Target, the manganese transport regulator from Alkalibaculum (possibly one domain of it): MDCNEYYTFNNYMSEKDMSATEEDYIEMIYRLCEKNNGHTRVNDIAHLLHVKPPSVTKMVKKLKDLNIVDYKKYGCIQLTKKGMETGRLLVYRHNVIKRFLTLLQVRGDIHQETEKIEHTINKNTLRGIEKFVLFFEHNPEKLDEFLSYTNQIETSPNENIEGKE

Starting design, an antibody Fv with a heavy and a light chain: VH: QVQLVQSGAEVKKPGSSVKVSCKASGGSLYVYLVSWVRQAPGQGLEWMGRIVTFYDEANYAQKFQGRVTITADKSTSTAYMELSSLRSEDTAVYYCARSSDGDFLFLAYLAYWGQGTLVTVSS VL: DIQMTQSPSSVSASVGDRVTITCRASQGISNQLAWYQQTPGKAPKLLIYAASNLQSGVPSRFSGSGSGTDFTLTISSLQPEDFATYYCQQNLRVPATFGPGTKVDIK

A model of the two together, with the target as the first chain:
Amino acid sequence: MDCNEYYTFNNYMSEKDMSATEEDYIEMIYRLCEKNNGHTRVNDIAHLLHVKPPSVTKMVKKLKDLNIVDYKKYGCIQLTKKGMETGRLLVYRHNVIKRFLTLLQVRGDIHQETEKIEHTINKNTLRGIEKFVLFFEHNPEKLDEFLSYTNQIETSPNENIEGKE
Amino acid sequence: QVQLVQSGAEVKKPGSSVKVSCKASGGSLYVYLVSWVRQAPGQGLEWMGRIVTFYDEANYAQKFQGRVTITADKSTSTAYMELSSLRSEDTAVYYCARSSDGDFLFLAYLAYWGQGTLVTVSS
Amino acid sequence: DIQMTQSPSSVSASVGDRVTITCRASQGISNQLAWYQQTPGKAPKLLIYAASNLQSGVPSRFSGSGSGTDFTLTISSLQPEDFATYYCQQNLRVPATFGPGTKVDIK
Repeated sequence: MDCNEYYTFNNYMSEKDMSATEEDYIEMIYRLCEKNNGHTRVNDIAHLLHVKPPSVTKMVKKLKDLNIVDYKKYGCIQLTKKGMETGRLLVYRHNVIKRFLTLLQVRGDIHQETEKIEHTINKNTLRGIEKFVLFFEHNPEKLDEFLSYTNQIETSPNENIEGKE
Repeated sequence: QVQLVQSGAEVKKPGSSVKVSCKASGGSLYVYLVSWVRQAPGQGLEWMGRIVTFYDEANYAQKFQGRVTITADKSTSTAYMELSSLRSEDTAVYYCARSSDGDFLFLAYLAYWGQGTLVTVSS
Repeated sequence: DIQMTQSPSSVSASVGDRVTITCRASQGISNQLAWYQQTPGKAPKLLIYAASNLQSGVPSRFSGSGSGTDFTLTISSLQPEDFATYYCQQNLRVPATFGPGTKVDIK
């Protein structure tokens, strides 16, 4: 069986799904527009994403073709209705994944781990994560029970708790 | 600012159905939670159900299960509540309400309300 | 279903009075409680969410407290526009049940 009988990474990133880079741009444009009374500019986006202005211009043109943004007078970039809705969803998704990792007590940079995960999950997986987050946030006694169970997995009955990490 | 504008009052016969619309003006229903609440004359508020519009997921109070259908049309920013097999005790004002920004997981605090739609069920 | 009760069912009060309304859930709901105000002929208005958070645009004379099963809405100095019916609502489980309401009338 050769590689052509399986989906490649590019096949998973078909025209139906936005790329991770497109999503990062849309999320960032959304945040900038909220800050700047509904608009932003290439240089603001370039600064925040740490990329060069020509790369931003190319991506903004692509997002315009996707009906996510419009150019307005004097180089202003604004979100369309579709762009606003997409941006709100992407920010919400980011927050849900961050809350999930927080509940799991993931050590390290939660923001960075959220960024690694958020682009790779589909709508149904996000919904599953949301349900998990909802259950434990609204039932803190169950969260305590869960964490107590996992602490047993990590420690032996005779170990000094202060000495084990 | 979002305003929720509901369809007009209706008079219905027992056994028939009613479909009440709720249109968002100056805002969107997409990625929000829309709930339906009714109030019989002289009575309190009664939660009927809600839809999470992004997932097209509806949940209903058991009392209405099998008689109520809540849907949303994202392209027109309109939610609908259809109640079938109407009885006289279904006479009430029917409200739609939308969540604010933020979570749309399961249930939400109802920040924006429609004006209400009176449905009168009489022979 | 989570049953919600309110006390008192009605209260007569004068402008300037402190009014306290209680709400009780039949089982624990953490802080997942809202308070709504309804004047006759109008849609309800959200006052308090998550038990104690004041909704934007609501006067500071309104406050909420409580957790678990017992919750309180307080109006520190009643104003003429506050004569209305007040409903609590639990927001933890479907159906998102309302309390029966507390009517605040002019004395």

The target belongs to a family of bacterial repressors that respond to metal ions. The antibody was aimed at a helical surface where charged and greasy residues are interleaved. Arg88, Arg99, Lys123, Arg127 and Lys131 supplied positive charge, Glu85 and Glu130 supplied negative charge, and Leu89, Tyr92 and Leu134 offered places to pack, with His138 towards one edge. The heavy chain made most of the contacts, and the light chain reached only His138.

Every structure and every binding effect described here was computed, not measured. Antibody residues are numbered sequentially along each chain. Each design was compared with the incumbent, the best design up to that point.

## Design 1: heavy Glu57 and Phe104

The first design carried the heavy-chain mutations p.Glu57Tyr/p.Phe104Trp. Glu57, in CDR-H2, had formed a salt bridge with the target's Arg127. Phe104, in CDR-H3, had packed against the target's Tyr92.

Computed binding went down sharply, and the starting design remained the incumbent. Neither new side chain could be placed reliably against the target, so the contacts don't explain the drop. Nor could the blame be divided between the two mutations.

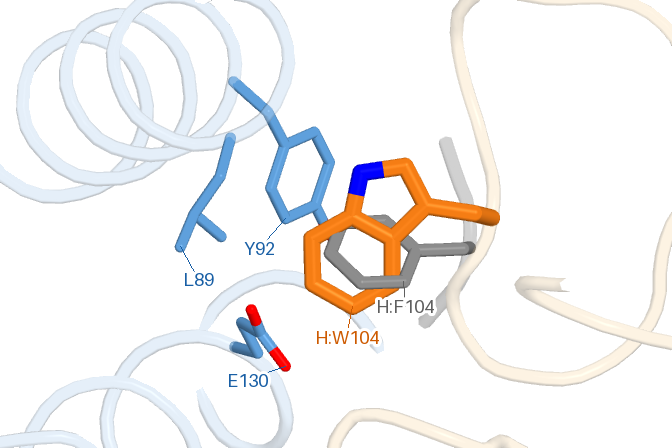
Heavy p.Phe104Trp laid onto the earlier design's pose, with the old side chain in gray, the new one in orange and the target's Leu89, Tyr92 and Glu130 in blue. Throughout, dashed lines are the polar contacts of just the one model drawn; a bond that most other predictions lack is treated as absent in the text.

## Design 2: light Gln32

Next came p.Gln32Trp in CDR-L1 of the light chain. Gln32 had rested against the target's His138 at the edge of the site.

Predicted binding was improved, and this design became the incumbent. Trp32 packed against both Leu134 and His138 and also hydrogen-bonded to His138. A likely reason is that tryptophan offers far more nonpolar surface than glutamine to a patch containing a leucine and a histidine ring.

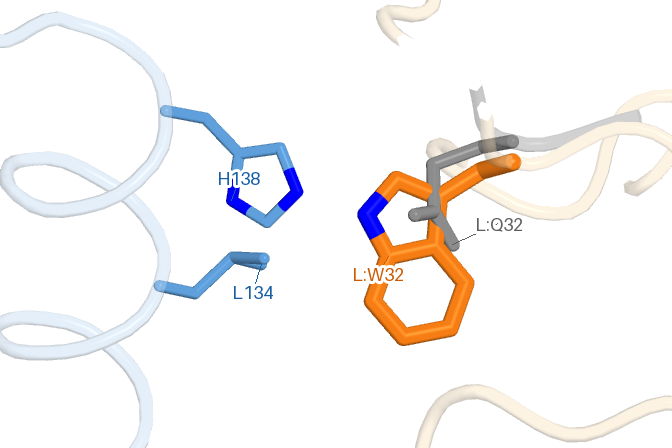
Light p.Gln32Trp with the target's Leu134 and His138, the old binder laid onto the new pose.

## Design 3: heavy Gly27

The mutation here was p.Gly27Arg, at the start of CDR-H1 in the heavy chain. Gly27, which has no side chain, had only a marginal contact with the target's Lys81.

The design scored below the incumbent in the predictions and was dropped. Arg27 made only a slight contact with Met84, and the whole pose shifted. Heavy Ser28 lost its hydrogen bond to Glu85, and heavy Val31 no longer packed on Arg88. The large, charged side chain probably disturbed its neighbors without earning a firm contact of its own.

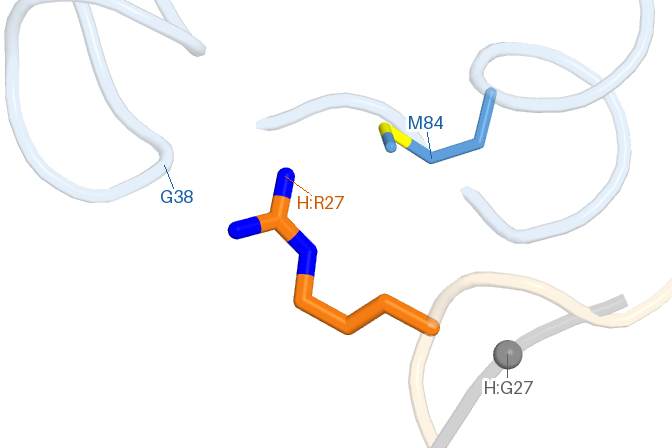
Heavy p.Gly27Arg near the target's Gly38 and Met84, the old binder laid onto the new pose.

## Design 4: heavy Val31 and Tyr32

Two neighbors in CDR-H1 changed together: heavy p.Val31Phe/p.Tyr32Ala. Val31 had packed on the target's Arg88 and Leu89 while its backbone hydrogen-bonded to Arg88. Tyr32 had packed on Arg88 too.

The pair was predicted to be harmful, so the incumbent stood. Phe31 kept the packing and added Glu85, but the backbone hydrogen bond was gone. Ala32 had no steady contact with the target, and heavy Ser77 lost its hydrogen bond to Lys81. Alanine was probably too small to replace tyrosine's contact with Arg88, though the pairing leaves each mutation's share unknown.

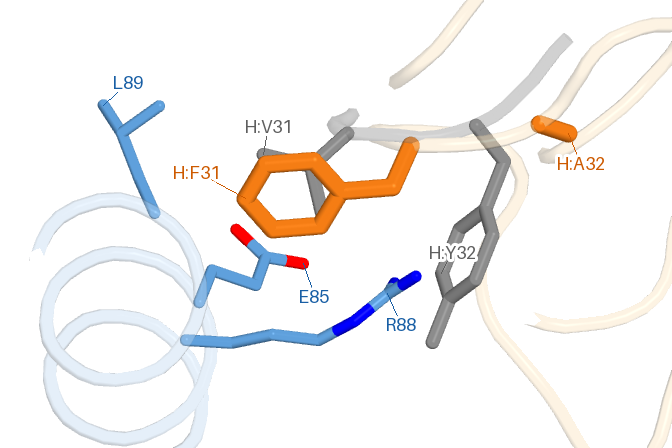
Heavy p.Val31Phe/p.Tyr32Ala with the target's Glu85, Arg88 and Leu89.

## Design 5: heavy Phe104

This design tested p.Phe104Ser in CDR-H3 of the heavy chain. In the incumbent, Phe104 packed across the target's Arg99, Glu130, Val133 and Leu134, so the mutation removed a large aromatic ring from a broad contact.

It was predicted to boost binding, and the design became the new incumbent. Ser104 hydrogen-bonded to Glu130. Nearby, heavy Tyr55 exchanged its contacts with Glu130 for a hydrogen bond to Tyr92, while the backbone of heavy Leu105 lost its hydrogen bond to Tyr92. A small polar side chain may simply suit the charged Glu130 better than a greasy ring does.

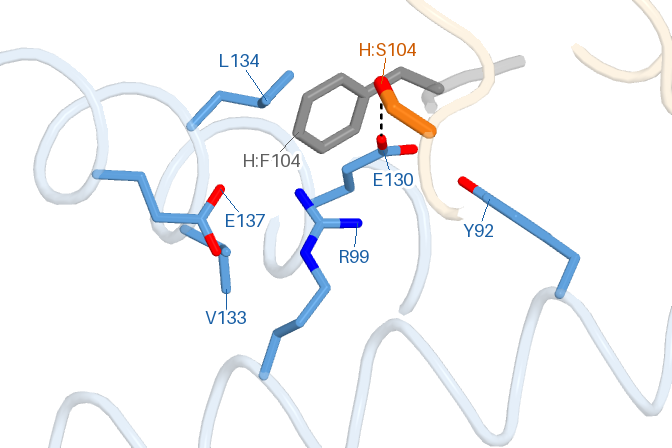
Heavy p.Phe104Ser among the target's Tyr92, Arg99, Glu130, Val133, Leu134 and Glu137.

## Design 6: heavy Val31 and Tyr55

The heavy-chain mutations p.Val31Gly/p.Tyr55Phe came next. Val31 packed on the target's Arg88, Leu89 and Tyr92, with its backbone hydrogen-bonded to Arg88. Tyr55, in CDR-H2, packed on Tyr92, Lys123 and Arg127, and its side chain hydrogen-bonded to Tyr92 and to the backbone of Arg127.

Computed binding fell a long way, and the incumbent was kept. Gly31 retained the backbone hydrogen bond but none of the packing. Phe55 retained the packing but neither hydrogen bond. Heavy Tyr32 gained a hydrogen bond to Arg88, but heavy Ser77 lost its own to Lys81. Lost side-chain contacts at both positions fit the result, without showing which mattered more.

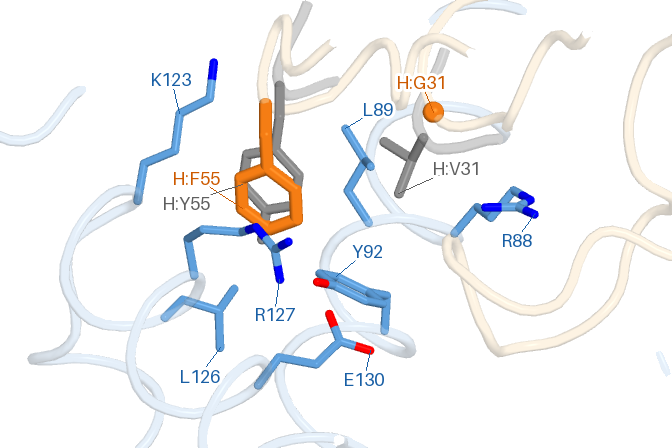
Heavy p.Val31Gly/p.Tyr55Phe with the target's Arg88, Leu89, Tyr92, Lys123, Leu126, Arg127 and Glu130.

## Design 7: heavy Leu105

Here the mutation was p.Leu105Trp in CDR-H3 of the heavy chain. Leu105 packed on the target's Tyr92, and its backbone hydrogen-bonded to Glu130.

The mutation was predicted to diminish binding severely, so Leu105 stayed. No reliable placement emerged for Trp105, which leaves the contacts silent on the cause. Tryptophan's much greater bulk may have been hard to fit there, but that is only an inference.

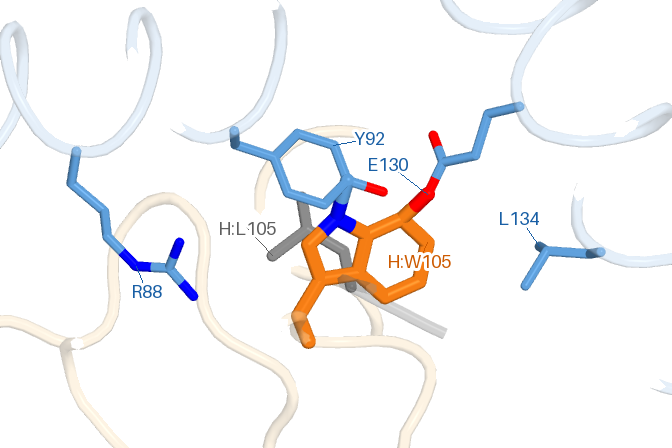
Heavy p.Leu105Trp with the target's Arg88, Tyr92, Glu130 and Leu134.

## Design 8: heavy Ser104

Position 104 in the heavy chain changed again, this time by p.Ser104Lys. Ser104 was hydrogen-bonded to the target's Glu130, and lysine would bring a positive charge towards that negative one.

Predicted binding was reduced, and serine was retained. Lys104 settled into no steady contact, and the pose moved. Heavy Tyr32 and Tyr55 gained hydrogen bonds to Arg88 and Glu130, but heavy Val31 lost both its packing and its backbone hydrogen bond to Arg88. Opposite charge evidently wasn't enough in the model, perhaps because the longer side chain upset the fit.

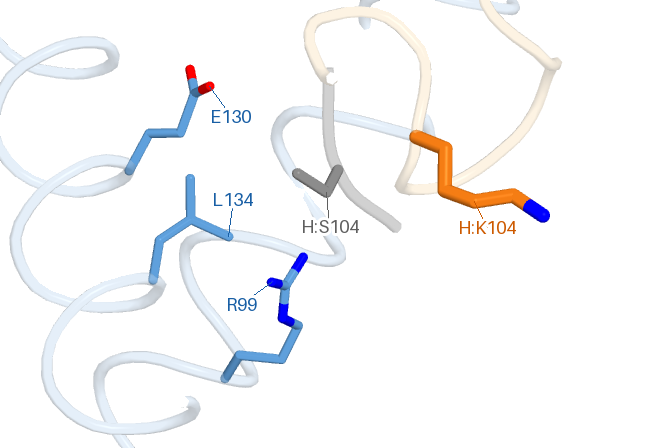
Heavy p.Ser104Lys near the target's Arg99, Glu130 and Leu134.

## Design 9: heavy Leu105 and Leu107

This design combined heavy p.Leu105Tyr/p.Leu107Val, both in CDR-H3. Leu105 packed on the target's Tyr92 and held Glu130 through its backbone, while Leu107 packed on His138.

It scored below the incumbent in the predictions and went no further. Tyr105 spread over Arg88, Val91 and Tyr92, yet the backbone hydrogen bond to Glu130 disappeared. Val107 lost steady contact with the target, plausibly because valine is shorter than leucine. Heavy Phe106 gained packing on Tyr92, and the separate effects of the two mutations remained unresolved.

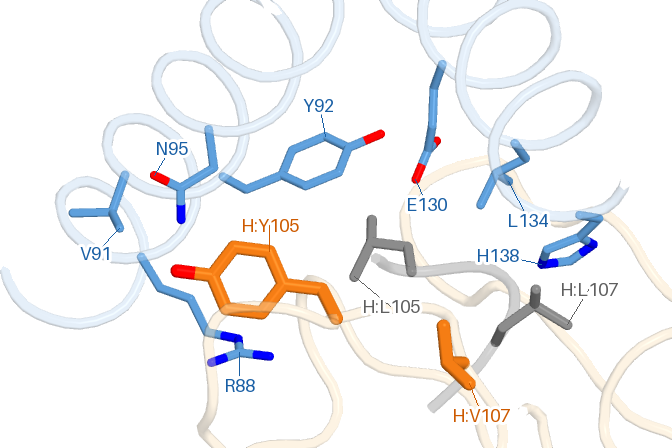
Heavy p.Leu105Tyr/p.Leu107Val with the target's Arg88, Val91, Tyr92, Asn95, Glu130, Leu134 and His138.

## Design 10: heavy Tyr32

A single mutation, p.Tyr32Met, returned to CDR-H1 of the heavy chain. Tyr32 packed on the target's Arg88, and methionine is also a sizeable side chain that can pack.

The change was predicted to be harmful and wasn't adopted. Met32 still packed on Arg88, and some new contacts appeared elsewhere, including a backbone hydrogen bond from heavy Gly102 to Asn95. The backbone of heavy Val31, however, lost its hydrogen bond to Arg88. One plausible factor is the missing aromatic ring, since such rings pair favorably with positively charged groups like arginine's.

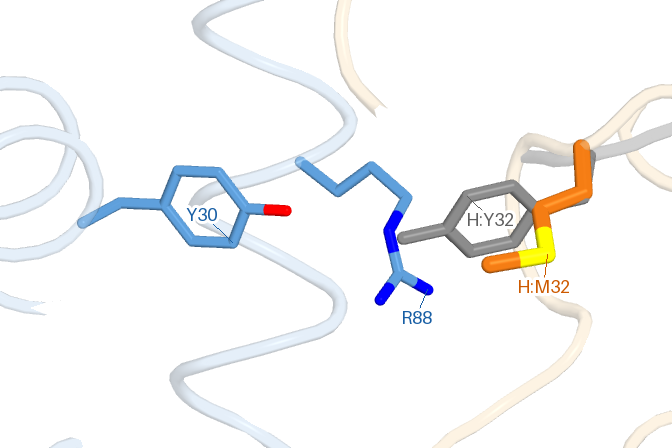
Heavy p.Tyr32Met with the target's Tyr30 and Arg88.

## Design 11: heavy Glu57

Heavy p.Glu57Trp altered CDR-H2. In the incumbent, Glu57 formed salt bridges with both Arg127 and Lys131 of the target.

Computed binding went down, leaving glutamate in place. Trp57 made only a faint contact with Arg127, and although heavy Asp101 gained packing on the target's Tyr30, both salt bridges were gone. The likely reason is the loss of a negative charge beside two positive residues.

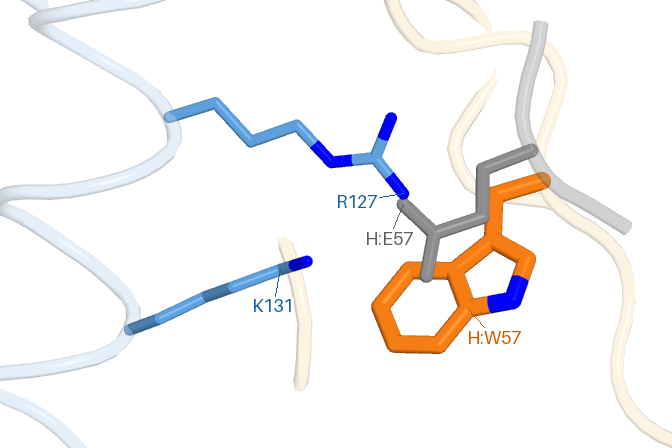
Heavy p.Glu57Trp with the target's Arg127 and Lys131.

## Design 12: heavy Tyr55

This time p.Tyr55Phe was made alone in the heavy chain. Tyr55 packed on the target's Tyr92, Lys123 and Arg127, with side-chain hydrogen bonds to Tyr92 and the backbone of Arg127. The mutation removed only a hydroxyl group.

Even so, predicted binding was reduced, and tyrosine was kept. Phe55 preserved all the packing but neither hydrogen bond. Heavy Phe54 gained packing on the target's Phe9, while heavy Tyr30 lost its packing on Glu85. The missing hydroxyl is the likeliest cause. The fall was smaller than in design 6, made from the same incumbent, which suggests that p.Val31Gly added to the damage there.

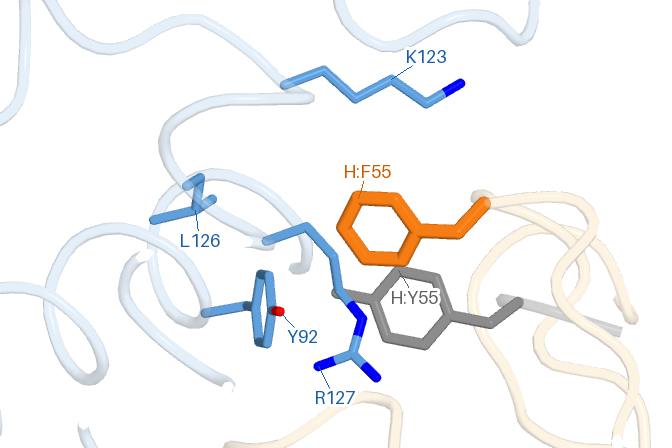
Heavy p.Tyr55Phe with the target's Tyr92, Lys123, Leu126 and Arg127.

## Design 13: heavy Leu105 and light Asn53

One mutation fell in each chain: heavy p.Leu105Pro/light p.Asn53Ser. Leu105 still packed on the target's Tyr92 and used its backbone to hold Glu130. Asn53, in CDR-L2, had no steady contact.

The combination scored below the incumbent in the predictions and was set aside. Pro105 kept the packing on Tyr92 but lost the backbone hydrogen bond, as might be expected of a residue whose ring limits backbone hydrogen bonding. The backbone of heavy Ser104 gained one to Arg88. Light Ser53 touched nothing steadily, so position 105 is the likelier source of the loss, though this wasn't isolated.

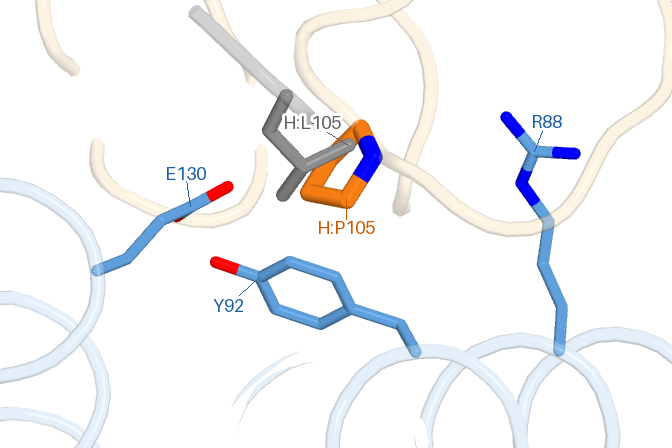
Heavy p.Leu105Pro with the target's Arg88, Tyr92 and Glu130.

## Design 14: heavy Ser99 and light Trp32

Again both chains changed, with heavy p.Ser99Thr/light p.Trp32Leu. Ser99, in CDR-H3, had no steady contact with the target. Trp32 packed on His138.

Predicted binding was improved, and this design became the incumbent. Leu32 packed on His138 as tryptophan had, Thr99 still touched nothing steadily, and light Leu92 lost its packing on His138. These contacts don't explain the gain, and neither mutation can claim it.

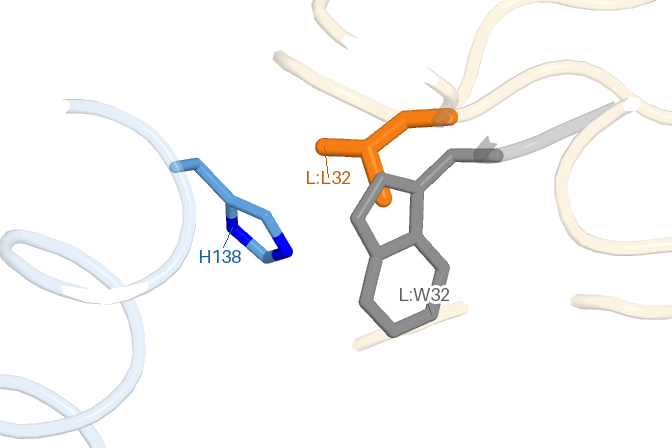
Light p.Trp32Leu beside the target's His138.

## Design 15: heavy Glu57

Heavy p.Glu57Tyr, part of the first design, was now tried alone. In this incumbent, Glu57 formed a salt bridge with the target's Lys131.

The mutation was predicted to diminish binding, and glutamate stayed. Tyr57 packed on Arg127, but the salt bridge was lost. As with tryptophan here, an aromatic side chain probably couldn't make up for the missing negative charge.

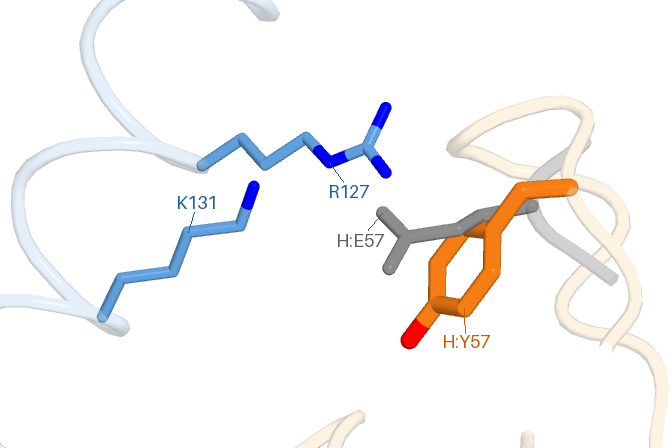
Heavy p.Glu57Tyr with the target's Arg127 and Lys131.

## Design 16: light Ser30

In CDR-L1 of the light chain, p.Ser30Asn replaced a residue that only grazed the target's His138 with a longer polar one.

Predicted binding was essentially unchanged, and the incumbent was retained. The side chain of Asn30 hydrogen-bonded to the backbone of His138, and light Leu92 packed on His138 again. Against that, heavy Leu107 lost its packing on Leu134. The gains and the loss may have roughly cancelled.

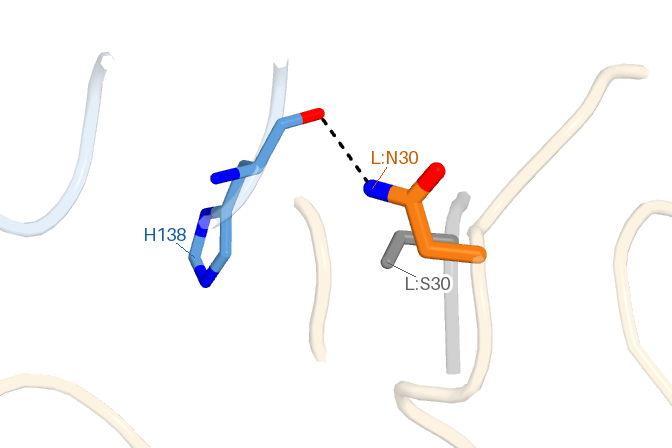
Light p.Ser30Asn beside the target's His138.

## Design 17: heavy Leu33 and Thr53

The heavy-chain mutations p.Leu33Gly/p.Thr53Gln changed CDR-H1 and CDR-H2. Neither Leu33 nor Thr53 had a steady contact with the target.

Computed binding nonetheless went down, and the incumbent held. Gly33 and Gln53 made no steady contact either, and the one listed loss was heavy Tyr30's packing on Glu85. That explains little by itself. Glycine's flexibility may have loosened the loop, but the pairing leaves this open.

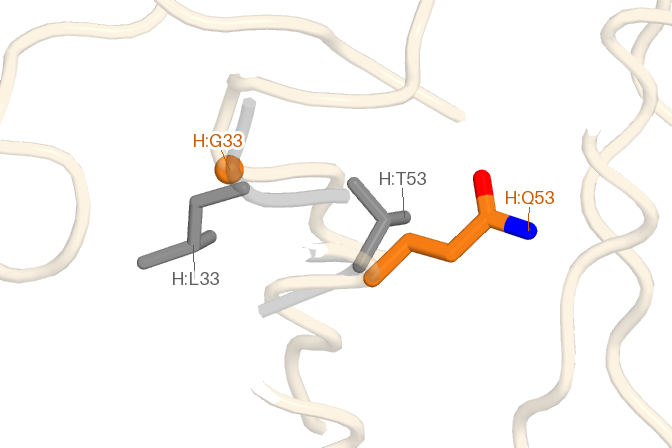
Heavy p.Leu33Gly/p.Thr53Gln, with no target residue close enough to be drawn.

## The final design

The best design overall was the one from design 14. It differed from the start by heavy p.Ser99Thr/p.Phe104Ser and light p.Gln32Leu, and was predicted to bind far better than the start, with moderate confidence in the modelled interface: VH: QVQLVQSGAEVKKPGSSVKVSCKASGGSLYVYLVSWVRQAPGQGLEWMGRIVTFYDEANYAQKFQGRVTITADKSTSTAYMELSSLRSEDTAVYYCARTSDGDSLFLAYLAYWGQGTLVTVSS VL: DIQMTQSPSSVSASVGDRVTITCRASQGISNLLAWYQQTPGKAPKLLIYAASNLQSGVPSRFSGSGSGTDFTLTISSLQPEDFATYYCQQNLRVPATFGPGTKVDIK

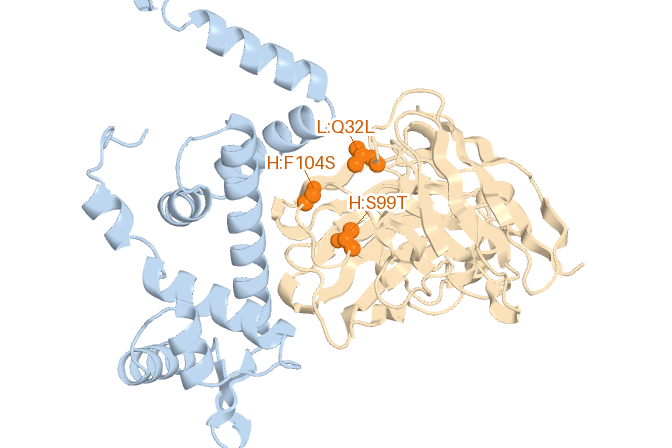
The whole final complex, target in pale blue and binder in pale orange, with the side chains that differ from the start as orange spheres.

## What this target wants from a binder

The predictions favored a heavy chain that does most of the work. At position 55, they favored tyrosine, whose ring packs on Tyr92, Lys123 and Arg127 while its hydroxyl allows hydrogen bonds. At 57, they favored a negative charge near Arg127 and Lys131, and both aromatic replacements tested alone lowered computed binding.

In CDR-H1, tyrosine at 32 was favored over methionine against Arg88. Val31 supplied packing and a backbone hydrogen bond, and glycine there probably costs binding, though it was only tested alongside another mutation.

In CDR-H3, a small polar serine at 104 suited Glu130 better than phenylalanine or lysine. Leucine at 105 was the safest choice: tryptophan alone was strongly disfavored, and tyrosine and proline did poorly in combinations. In the light chain, position 32 favored a nonpolar side chain against His138. Tryptophan improved on glutamine, while leucine's advantage over tryptophan remains tied to heavy p.Ser99Thr.

The main things to avoid are losing the charge at 57 or the hydroxyl at 55, adding bulk at 105, and placing a large charged residue at heavy position 27. Residues that don't touch the target also deserve caution, because changing them can still lower predicted binding.